Side-chain requirements of a nanobody against a Fimbriiglobus ruber zinc-finger protein

The surface covered by the binder joins the target's N-terminal strand, a loop from the middle of its chain, and helical residues nearer its C-terminus. The target is a zinc-finger-containing protein from Fimbriiglobus ruber, possibly a single domain of it, and the binder is a nanobody (VHH). All structures here are models, and every effect on binding is a prediction drawn from them rather than a measurement.

Target sequence: MSLFCPYCGSGAKLVLGRAIYADRWPNLSDKAFWACERYPTCDAYVGCHPGTETPLGRLANKELRGWKLKAHNSFDPLWKAKLAKRQREQGPDPKIRARGTGYQWLAGQLGIPVEQCHIGLFDADTCRRVVTLCEPYARRLHSRRAA

Starting nanobody sequence: QVQLVESGGGSVQAGGSLRLSCAASGNTSSLSSFGWFRQAPGKEREGVAALISLIGLIYYADSVKGRFTVSLDNAKNTVYLQMNSLKPEDTALYYCAAGSKLNYDKQLKAEAYDYWGQGTQVTVSA

In silico complex, binder last:
Amino acid sequence: MSLFCPYCGSGAKLVLGRAIYADRWPNLSDKAFWACERYPTCDAYVGCHPGTETPLGRLANKELRGWKLKAHNSFDPLWKAKLAKRQREQGPDPKIRARGTGYQWLAGQLGIPVEQCHIGLFDADTCRRVVTLCEPYARRLHSRRAA
Amino acid sequence: QVQLVESGGGSVQAGGSLRLSCAASGNTSSLSSFGWFRQAPGKEREGVAALISLIGLIYYADSVKGRFTVSLDNAKNTVYLQMNSLKPEDTALYYCAAGSKLNYDKQLKAEAYDYWGQGTQVTVSA
């Protein structure tokens, strides 16, 4: 299994979290990450699925990591707002169903297959489209909570 | 609807090299992954190499690691398999496969793929 850096075309290498964060995040120090071979000159990295060397997505530089956070902050509240309804319906796995419905809607808005529609997989342009699409609704939810 | 057409097969002596090509056409924007498979006479079809093009992740079977290299030309929608240091055991019908699903743990498994080519023959003589 090998992974390529989309920014510089170099390979990627497995490192421990301490190589990225030093002592800043002790709970990440022993977790596996894929980092660009040119790290830190090329600052791209991505975490792994727990207990595996499988990357969570493409290598992400600081810009993309920031856009993924913004995309999550704009999108996740929308499907979480539906979670209470799913719990009252008493069907199976209400969080999974609410999140799944949210991503089905998002995939339709973005014009991509639902199976490729996960923020962890997106590039910066796609994350920017998510923010533009979702932010007005997330802002309305925030105003309701403050009221 | 996706069509896959393999090319570049042929006969070489052991130690030689071949480059297989797989041209994808149709609704290729929906594709997230590609795979190379092979089937020798009397054997089960096996995964050789895979590329999750969406994230840049590449897998190789242990039997070809270090000898085979997969790559993608996005502009041409063409996946390549560079085969170096070929052995008689590499003799098989080689298939290109493509899919729109992400099956990280099954990328060398046929079930990960929705579309298949017709195959191209590779023969490696001693």
């Amino acid at each position: 299994m090998s992974l390529f850096c989309p920014y510089c075309g170099s390979g990627a290498k497995l490192v421990l979290g301490r190589a990225i964060y030093a002592d800043r995040w002790p709970n990440l120090s022993d977790k596996a990450f894929w980092a660009c071979e040119r790290y830190p000159t090329c600052d791209a990295y991505v975490g792994c699925h727990p207990g595996t060397e499988t990357p969570l997505g493409r290598l992400a530089n600081k810009e993309l990591r920031g856009w993924k956070l913004k995309a999550h902050n704009s999108f996740d509240p929308l499907w979480k707002a539906k979670l209470a309804k799913r719990q009252r319906e008493q069907g199976p796995d209400p969080k999974i169903r609410a999140r799944g419905t949210g991503y089905q809607w998002l995939a339709g808005q973005l014009g991509i297959p639902v199976e490729q529609c996960h923020i962890g997989l997106f590039d910066a342009d796609t994350c920017r489209r998510v923010v533009t699409l979702c932010e007005p609704y997330a802002r309305r939810l925030h105003s309701r909570r403050a009221a | 609807q996706v069509q896959l057409v393999e090319s570049g097969g042929g006969s070489v002596q052991a130690g030689g090299s071949l480059r297989l090509s797989c041209a994808a056409s149709g609704n290729t924007s929906s594709l997230s992954s590609f795979g190379w498979f092979r089937q020798a006479p009397g054997k089960e079809r096996e995964g050789v190499a895979a590329l999750i093009s969406l994230i840049g992740l590449i897998y190789y079977a242990d039997s070809v690691k270090g000898r085979f290299t997969v790559s993608l030309d996005n502009a041409k929608n063409t996946v390549y398999l560079q085969m170096n240091s070929l052995k008689p055991e590499d003799t098989a019908l080689y298939y290109c496969a493509a899919g729109s699903k992400l099956n990280y743990d099954k990328q060398l498994k046929a079930e990960a793929y929705d579309y298949w080519g017709q195959g191209t023959q590779v023969t490696v003589s001693a």

Residues are numbered sequentially along each chain, not by an antibody convention. Each design is built on and compared with the baseline, the best design up to that point. Substitutions are always in the binder.

1. L54G removes the side chain of CDR2 Leu54, which rests against target Gln116 and Leu121 while its backbone hydrogen-bonds to target Arg58. Carrying L54G, the binder is predicted to bind less readily, and the starting design remains the baseline. No reliable pose emerges. Glycine probably gives up a nonpolar contact and loosens the loop.

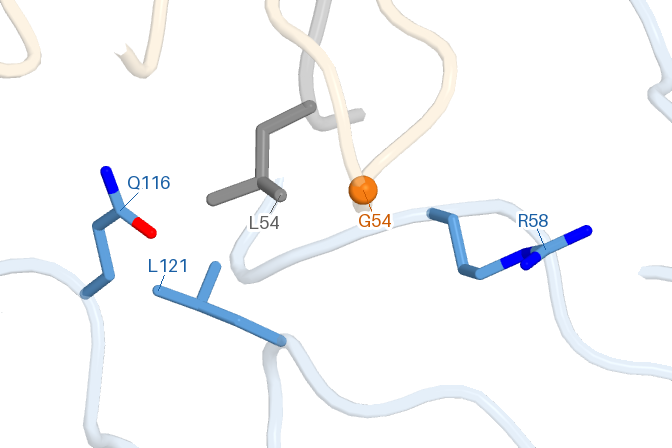
L54G beside target Arg58, Gln116 and Leu121, with the old side chain in gray, the new one in orange and target residues in blue, as in all close-ups. In every panel, a dashed line is a polar contact in that particular model; only those that persist from model to model count as bonds in the text.

2. I58Q alters CDR2 Ile58, whose backbone hydrogen-bonds to that of target Ser2. The predicted verdict on binding is unfavorable, and the substitution is dropped. The complex cannot be modeled with confidence. Glutamine could form the same backbone bond, so the loss may reflect isoleucine's nonpolar surface or its preference for an extended strand.

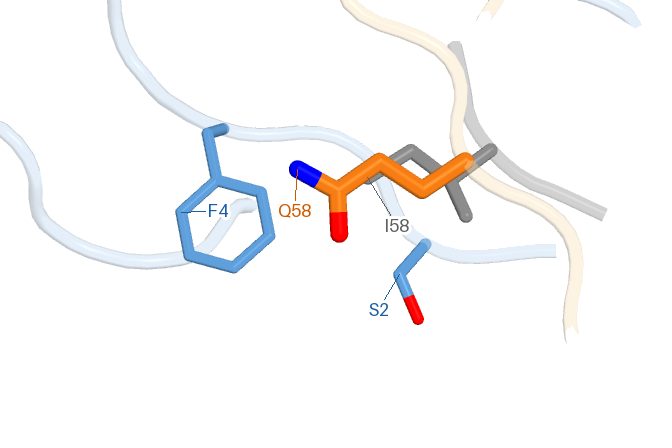
I58Q with target Ser2 and Phe4.

3. S100Y+N103S changes CDR3, where Ser100 only grazes target Glu115 and Gln116, and Asn103 has no lasting target contact. The pair appears beneficial to predicted binding and becomes the baseline. Tyr100 makes a backbone hydrogen bond to target Gln116, binder Ser30 gains contact with target Pro113, and Ser103 stays out of steady contact. The new contacts suggest a closer fit in this region, although neither substitution can be credited alone.

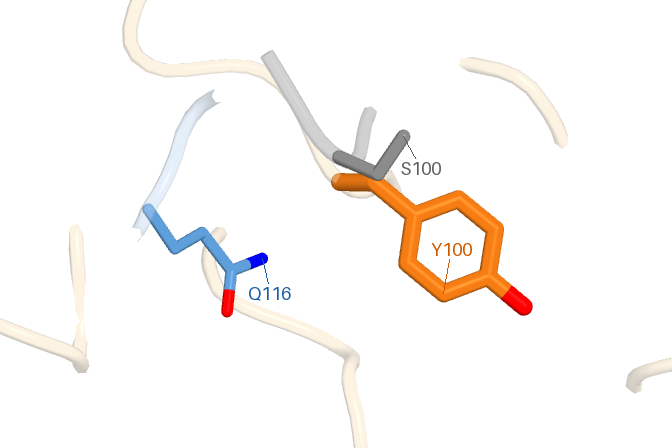
S100Y with target Gln116.

4. S32Y enlarges CDR1 Ser32, which lies against target Gln116. With it introduced, the predicted verdict is severe impairment, so serine stays. The model finds no dependable placement for the binder, plausibly because a ring cannot fit where serine approaches the target helix.

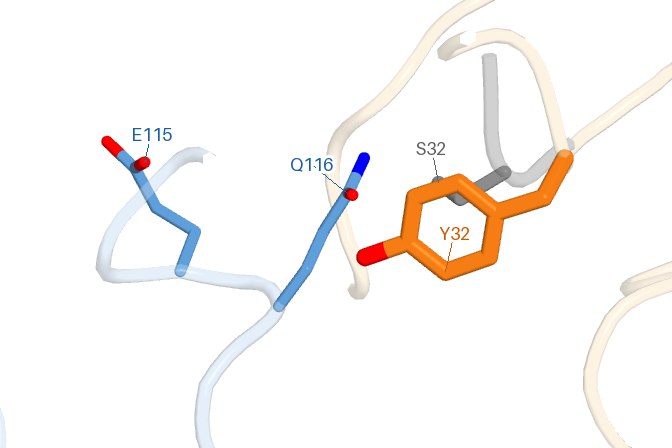
S32Y with target Glu115 and Gln116.

5. L57W replaces CDR2 Leu57, which nestles among target Met1, Leu3 and Pro55. The binder is now expected to bind far less readily, and the baseline stands. Its position on the target becomes uncertain. Although the neighbors are nonpolar, the space between them is probably too small for an indole.

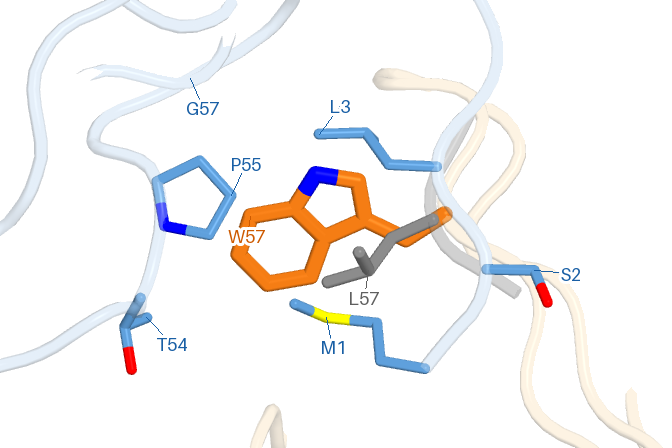
L57W with target Met1, Ser2, Leu3, Thr54, Pro55 and Gly57.

6. L57F puts phenylalanine in place of the same leucine, next to target Met1, Leu3 and Pro55. The computed verdict is strongly unfavorable, and the design is set aside. Again no trustworthy pose results, which suggests that even a single rigid ring crowds the site.

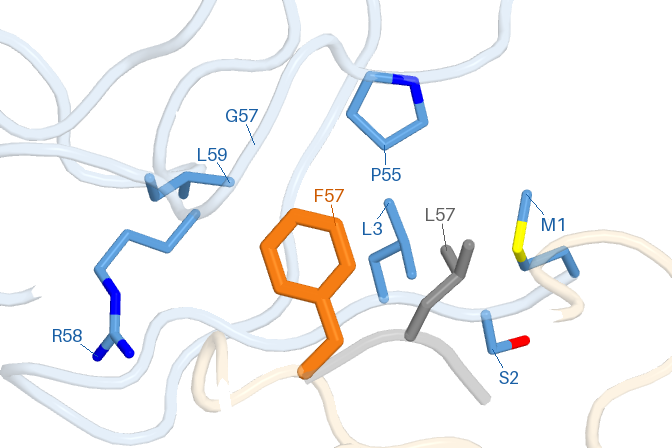
L57F with target Met1, Ser2, Leu3, Pro55, Gly57, Arg58 and Leu59.

7. I55T+L57N makes two CDR2 positions polar. Binder Ile55 lies against target Gly57 and Arg58, and binder Leu57 against target Met1, Leu3 and Pro55. The pair appears highly detrimental to predicted binding and is not kept. The binding mode is unresolved. Burying polar groups without partners is a likely cost, but this design cannot apportion it between the substitutions.

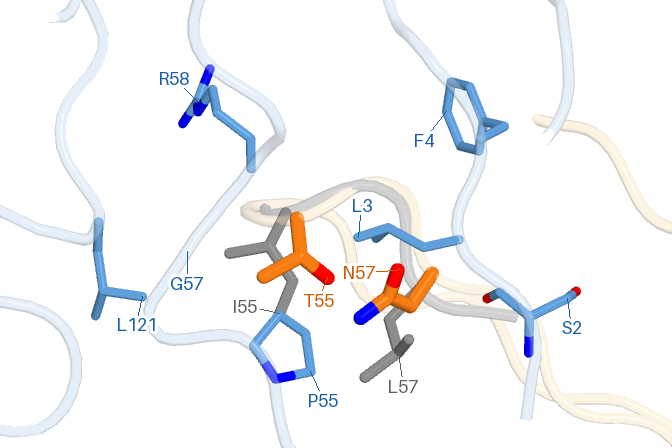
I55T+L57N laid onto the baseline's pose, with target Ser2, Leu3, Phe4, Pro55, Gly57, Arg58 and Leu121.

8. L57E brings a negative charge to the leucine's place among target Met1, Leu3 and Pro55. The predicted result is a large impairment, leaving the baseline unchanged. No convincing complex forms in the model. A carboxylate would presumably shed water here with nothing to compensate it.

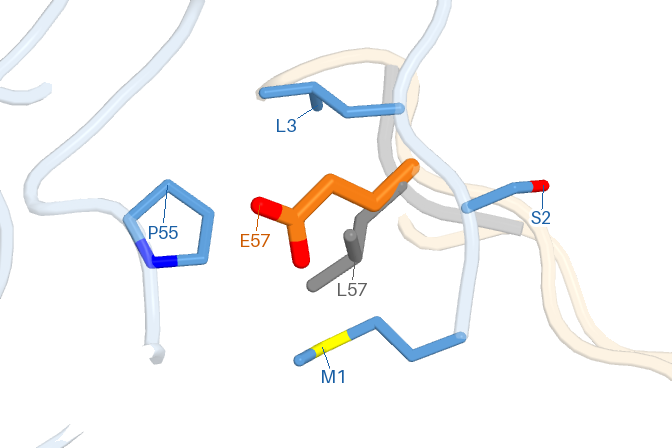
L57E laid onto the baseline's pose, with target Met1, Ser2, Leu3 and Pro55.

9. I55T alone changes the isoleucine that covers target Gly57 and Arg58. The binder is predicted to bind much less readily, so isoleucine is retained. The pose is again unreliable, and this substitution could by itself account for the outcome of design 7. Threonine keeps the branching but is shorter and polar, suggesting that the target loop needs nonpolar cover.

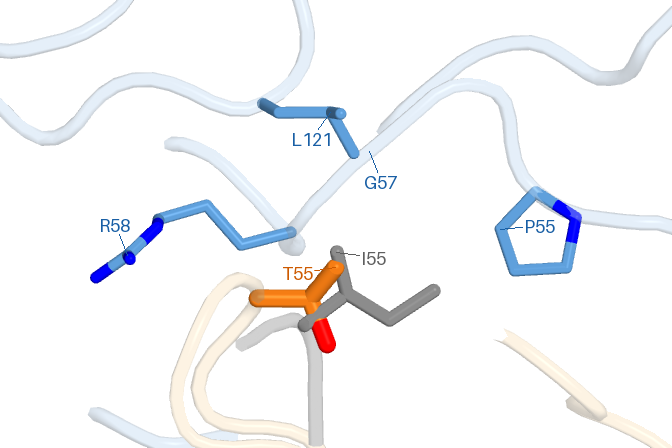
I55T with target Pro55, Gly57, Arg58 and Leu121.

10. G56Y adds a side chain to CDR2 Gly56, which meets target Phe4 through a hydrogen bond between backbones. The predicted verdict is strongly favorable, and this design becomes the baseline. Tyr56 preserves the bond and lies against target Phe4 and Pro6. Aromatic rings associate well with both phenylalanine and proline, so the gain probably comes from covering nonpolar surface that glycine left unused.

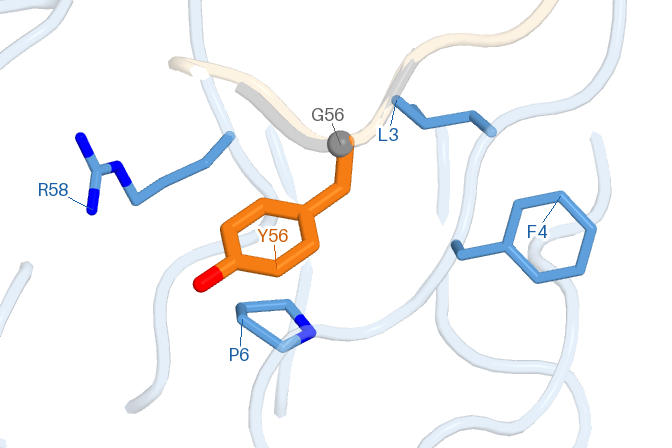
G56Y with target Leu3, Phe4, Pro6 and Arg58.

11. I58Q is revisited on the new baseline, where binder Ile58 touches target Phe4 as well as pairing with the backbone of target Ser2. It appears very detrimental to predicted binding and is discarded. Gln58 keeps both interactions, so the contacts do not explain the loss. An amide may simply be a poorer neighbor for the phenyl ring.

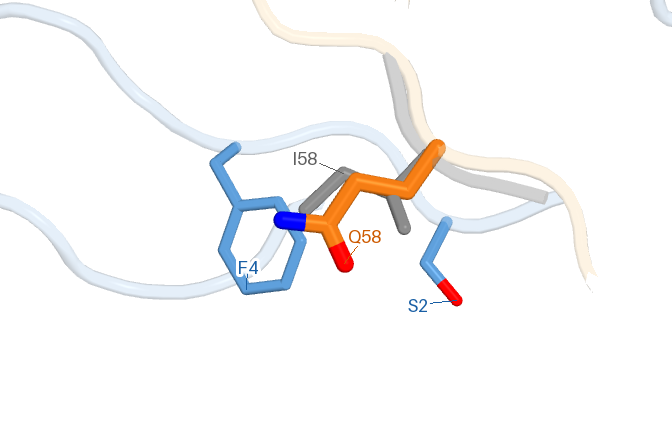
I58Q with target Ser2 and Phe4.

12. S32D+I55H alters binder Ser32, beside target Gln116, and binder Ile55, over target Gly57 and Arg58. With both introduced, the computed verdict is severe impairment, and neither is carried forward. The model settles on no credible pose. A charge at the close-fitting position 32 or a polar ring at position 55 could each be responsible.

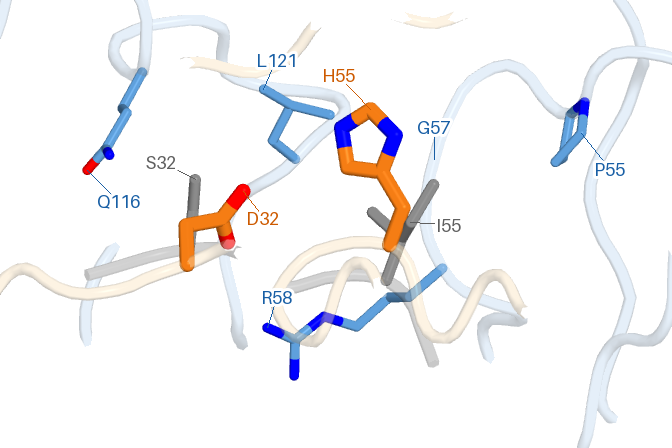
S32D+I55H with target Pro55, Gly57, Arg58, Gln116 and Leu121.

13. Y104Q replaces CDR3 Tyr104, which leans on target Thr54. The binder is expected to bind far less readily, and tyrosine stays. Gln104 still touches Thr54 and even adds a hydrogen bond to the backbone of target Pro55. The contacts alone do not account for the drop, but a flexible amide may be poor compensation for a broad, rigid ring.

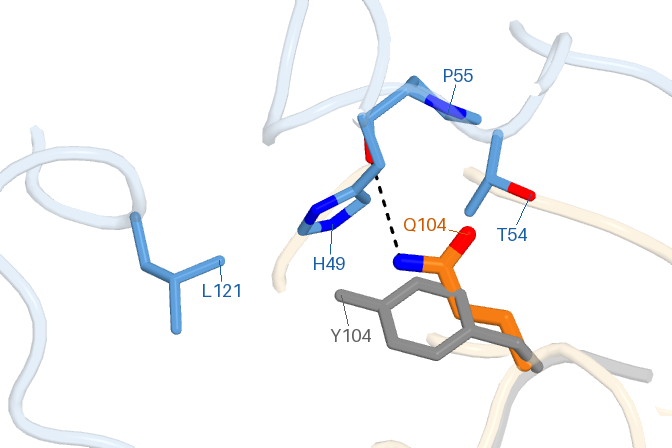
Y104Q with target His49, Thr54, Pro55 and Leu121.

14. L31R+Y56F changes CDR1 Leu31, which just brushes target Gln116, and binder Tyr56, which rests on target Phe4 and Pro6 and bonds to the Phe4 backbone. The predicted verdict is neutral, so the baseline is kept. Arg31 contacts target Ile112 and Gln116 and makes a backbone hydrogen bond to the latter. Phe56 retains the tyrosine's interactions and also reaches target Arg58. The hydroxyl may be dispensable, though opposing effects of the two substitutions cannot be excluded.

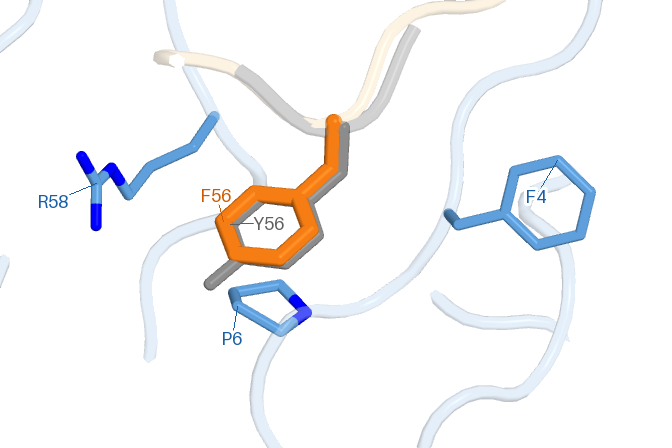
Y56F with target Phe4, Pro6 and Arg58.

15. Y100R replaces CDR3 Tyr100, which in this baseline lies against target Pro113 and makes a backbone hydrogen bond to target Gln116. It appears strongly detrimental to predicted binding and is not adopted. Arg100 only skims target Glu115, and binder Ser30 loses its contact with Pro113, although binder Leu31 gains a backbone hydrogen bond to Gln116. A ring against the proline seems to be worth more than a positive charge near the glutamate.

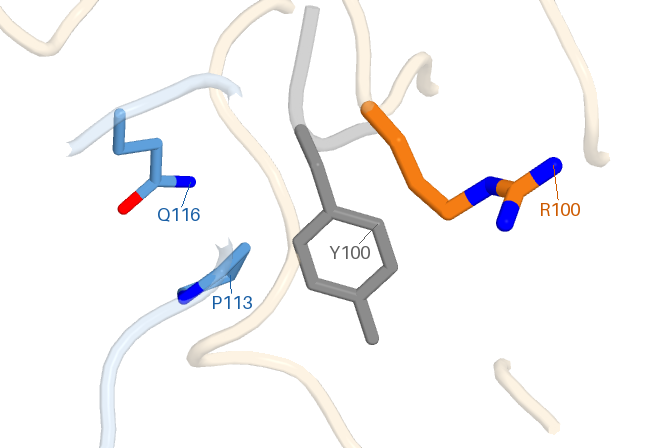
Y100R with target Pro113 and Gln116.

16. L57A shortens the binder leucine that touches target Met1, Leu3 and Pro55. The predicted verdict is improvement, and this design becomes the baseline. Ala57 contacts only Met1, and binder Ser32 no longer presses against target Gln116, though it hydrogen-bonds to that residue in the final model. Lost contacts do not themselves explain a gain. Taken with the other variants at position 57, the result suggests a cramped, nonpolar site where a small side chain lets CDR2 settle more easily.

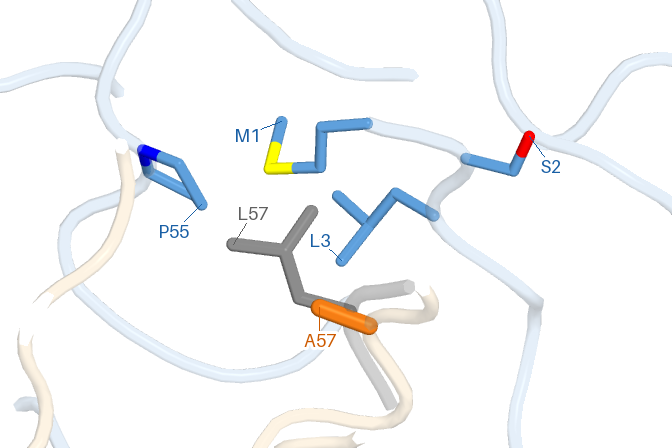
L57A with target Met1, Ser2, Leu3 and Pro55.

The best design overall is this last one, G56Y+L57A+S100Y+N103S. Its interface is modeled with confidence, and it is predicted to bind far better than the starting nanobody.

Final nanobody sequence: QVQLVESGGGSVQAGGSLRLSCAASGNTSSLSSFGWFRQAPGKEREGVAALISLIYAIYYADSVKGRFTVSLDNAKNTVYLQMNSLKPEDTALYYCAAGYKLSYDKQLKAEAYDYWGQGTQVTVSA

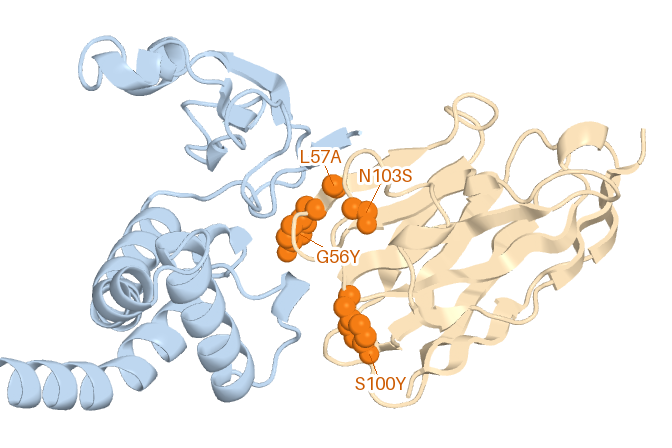
The whole final complex, with the target in pale blue, the binder in pale orange and the side chains that differ from the start as orange spheres.

The predictions favor a binder whose CDR2 carries much of the interface, with positions 56 and 58 pairing with the backbones of target Phe4 and Ser2. They favor an aromatic ring at 56 over target Phe4 and Pro6, a small nonpolar alanine at 57, and aliphatic side chains at 54, 55 and 58. In CDR3 they favor tyrosine at 100, beside target Pro113 and Gln116, and at 104, against target Thr54. In CDR1, a small serine at 32 suits the close approach to target Gln116.

The predictions disfavor rings at binder positions 32 and 57, a negative charge at 57, glycine at 54, polar replacements at 55 and 58, and exchanging the CDR3 tyrosines for long polar or charged side chains. On this surface, a side chain's fit appears to matter more than how many contacts it makes.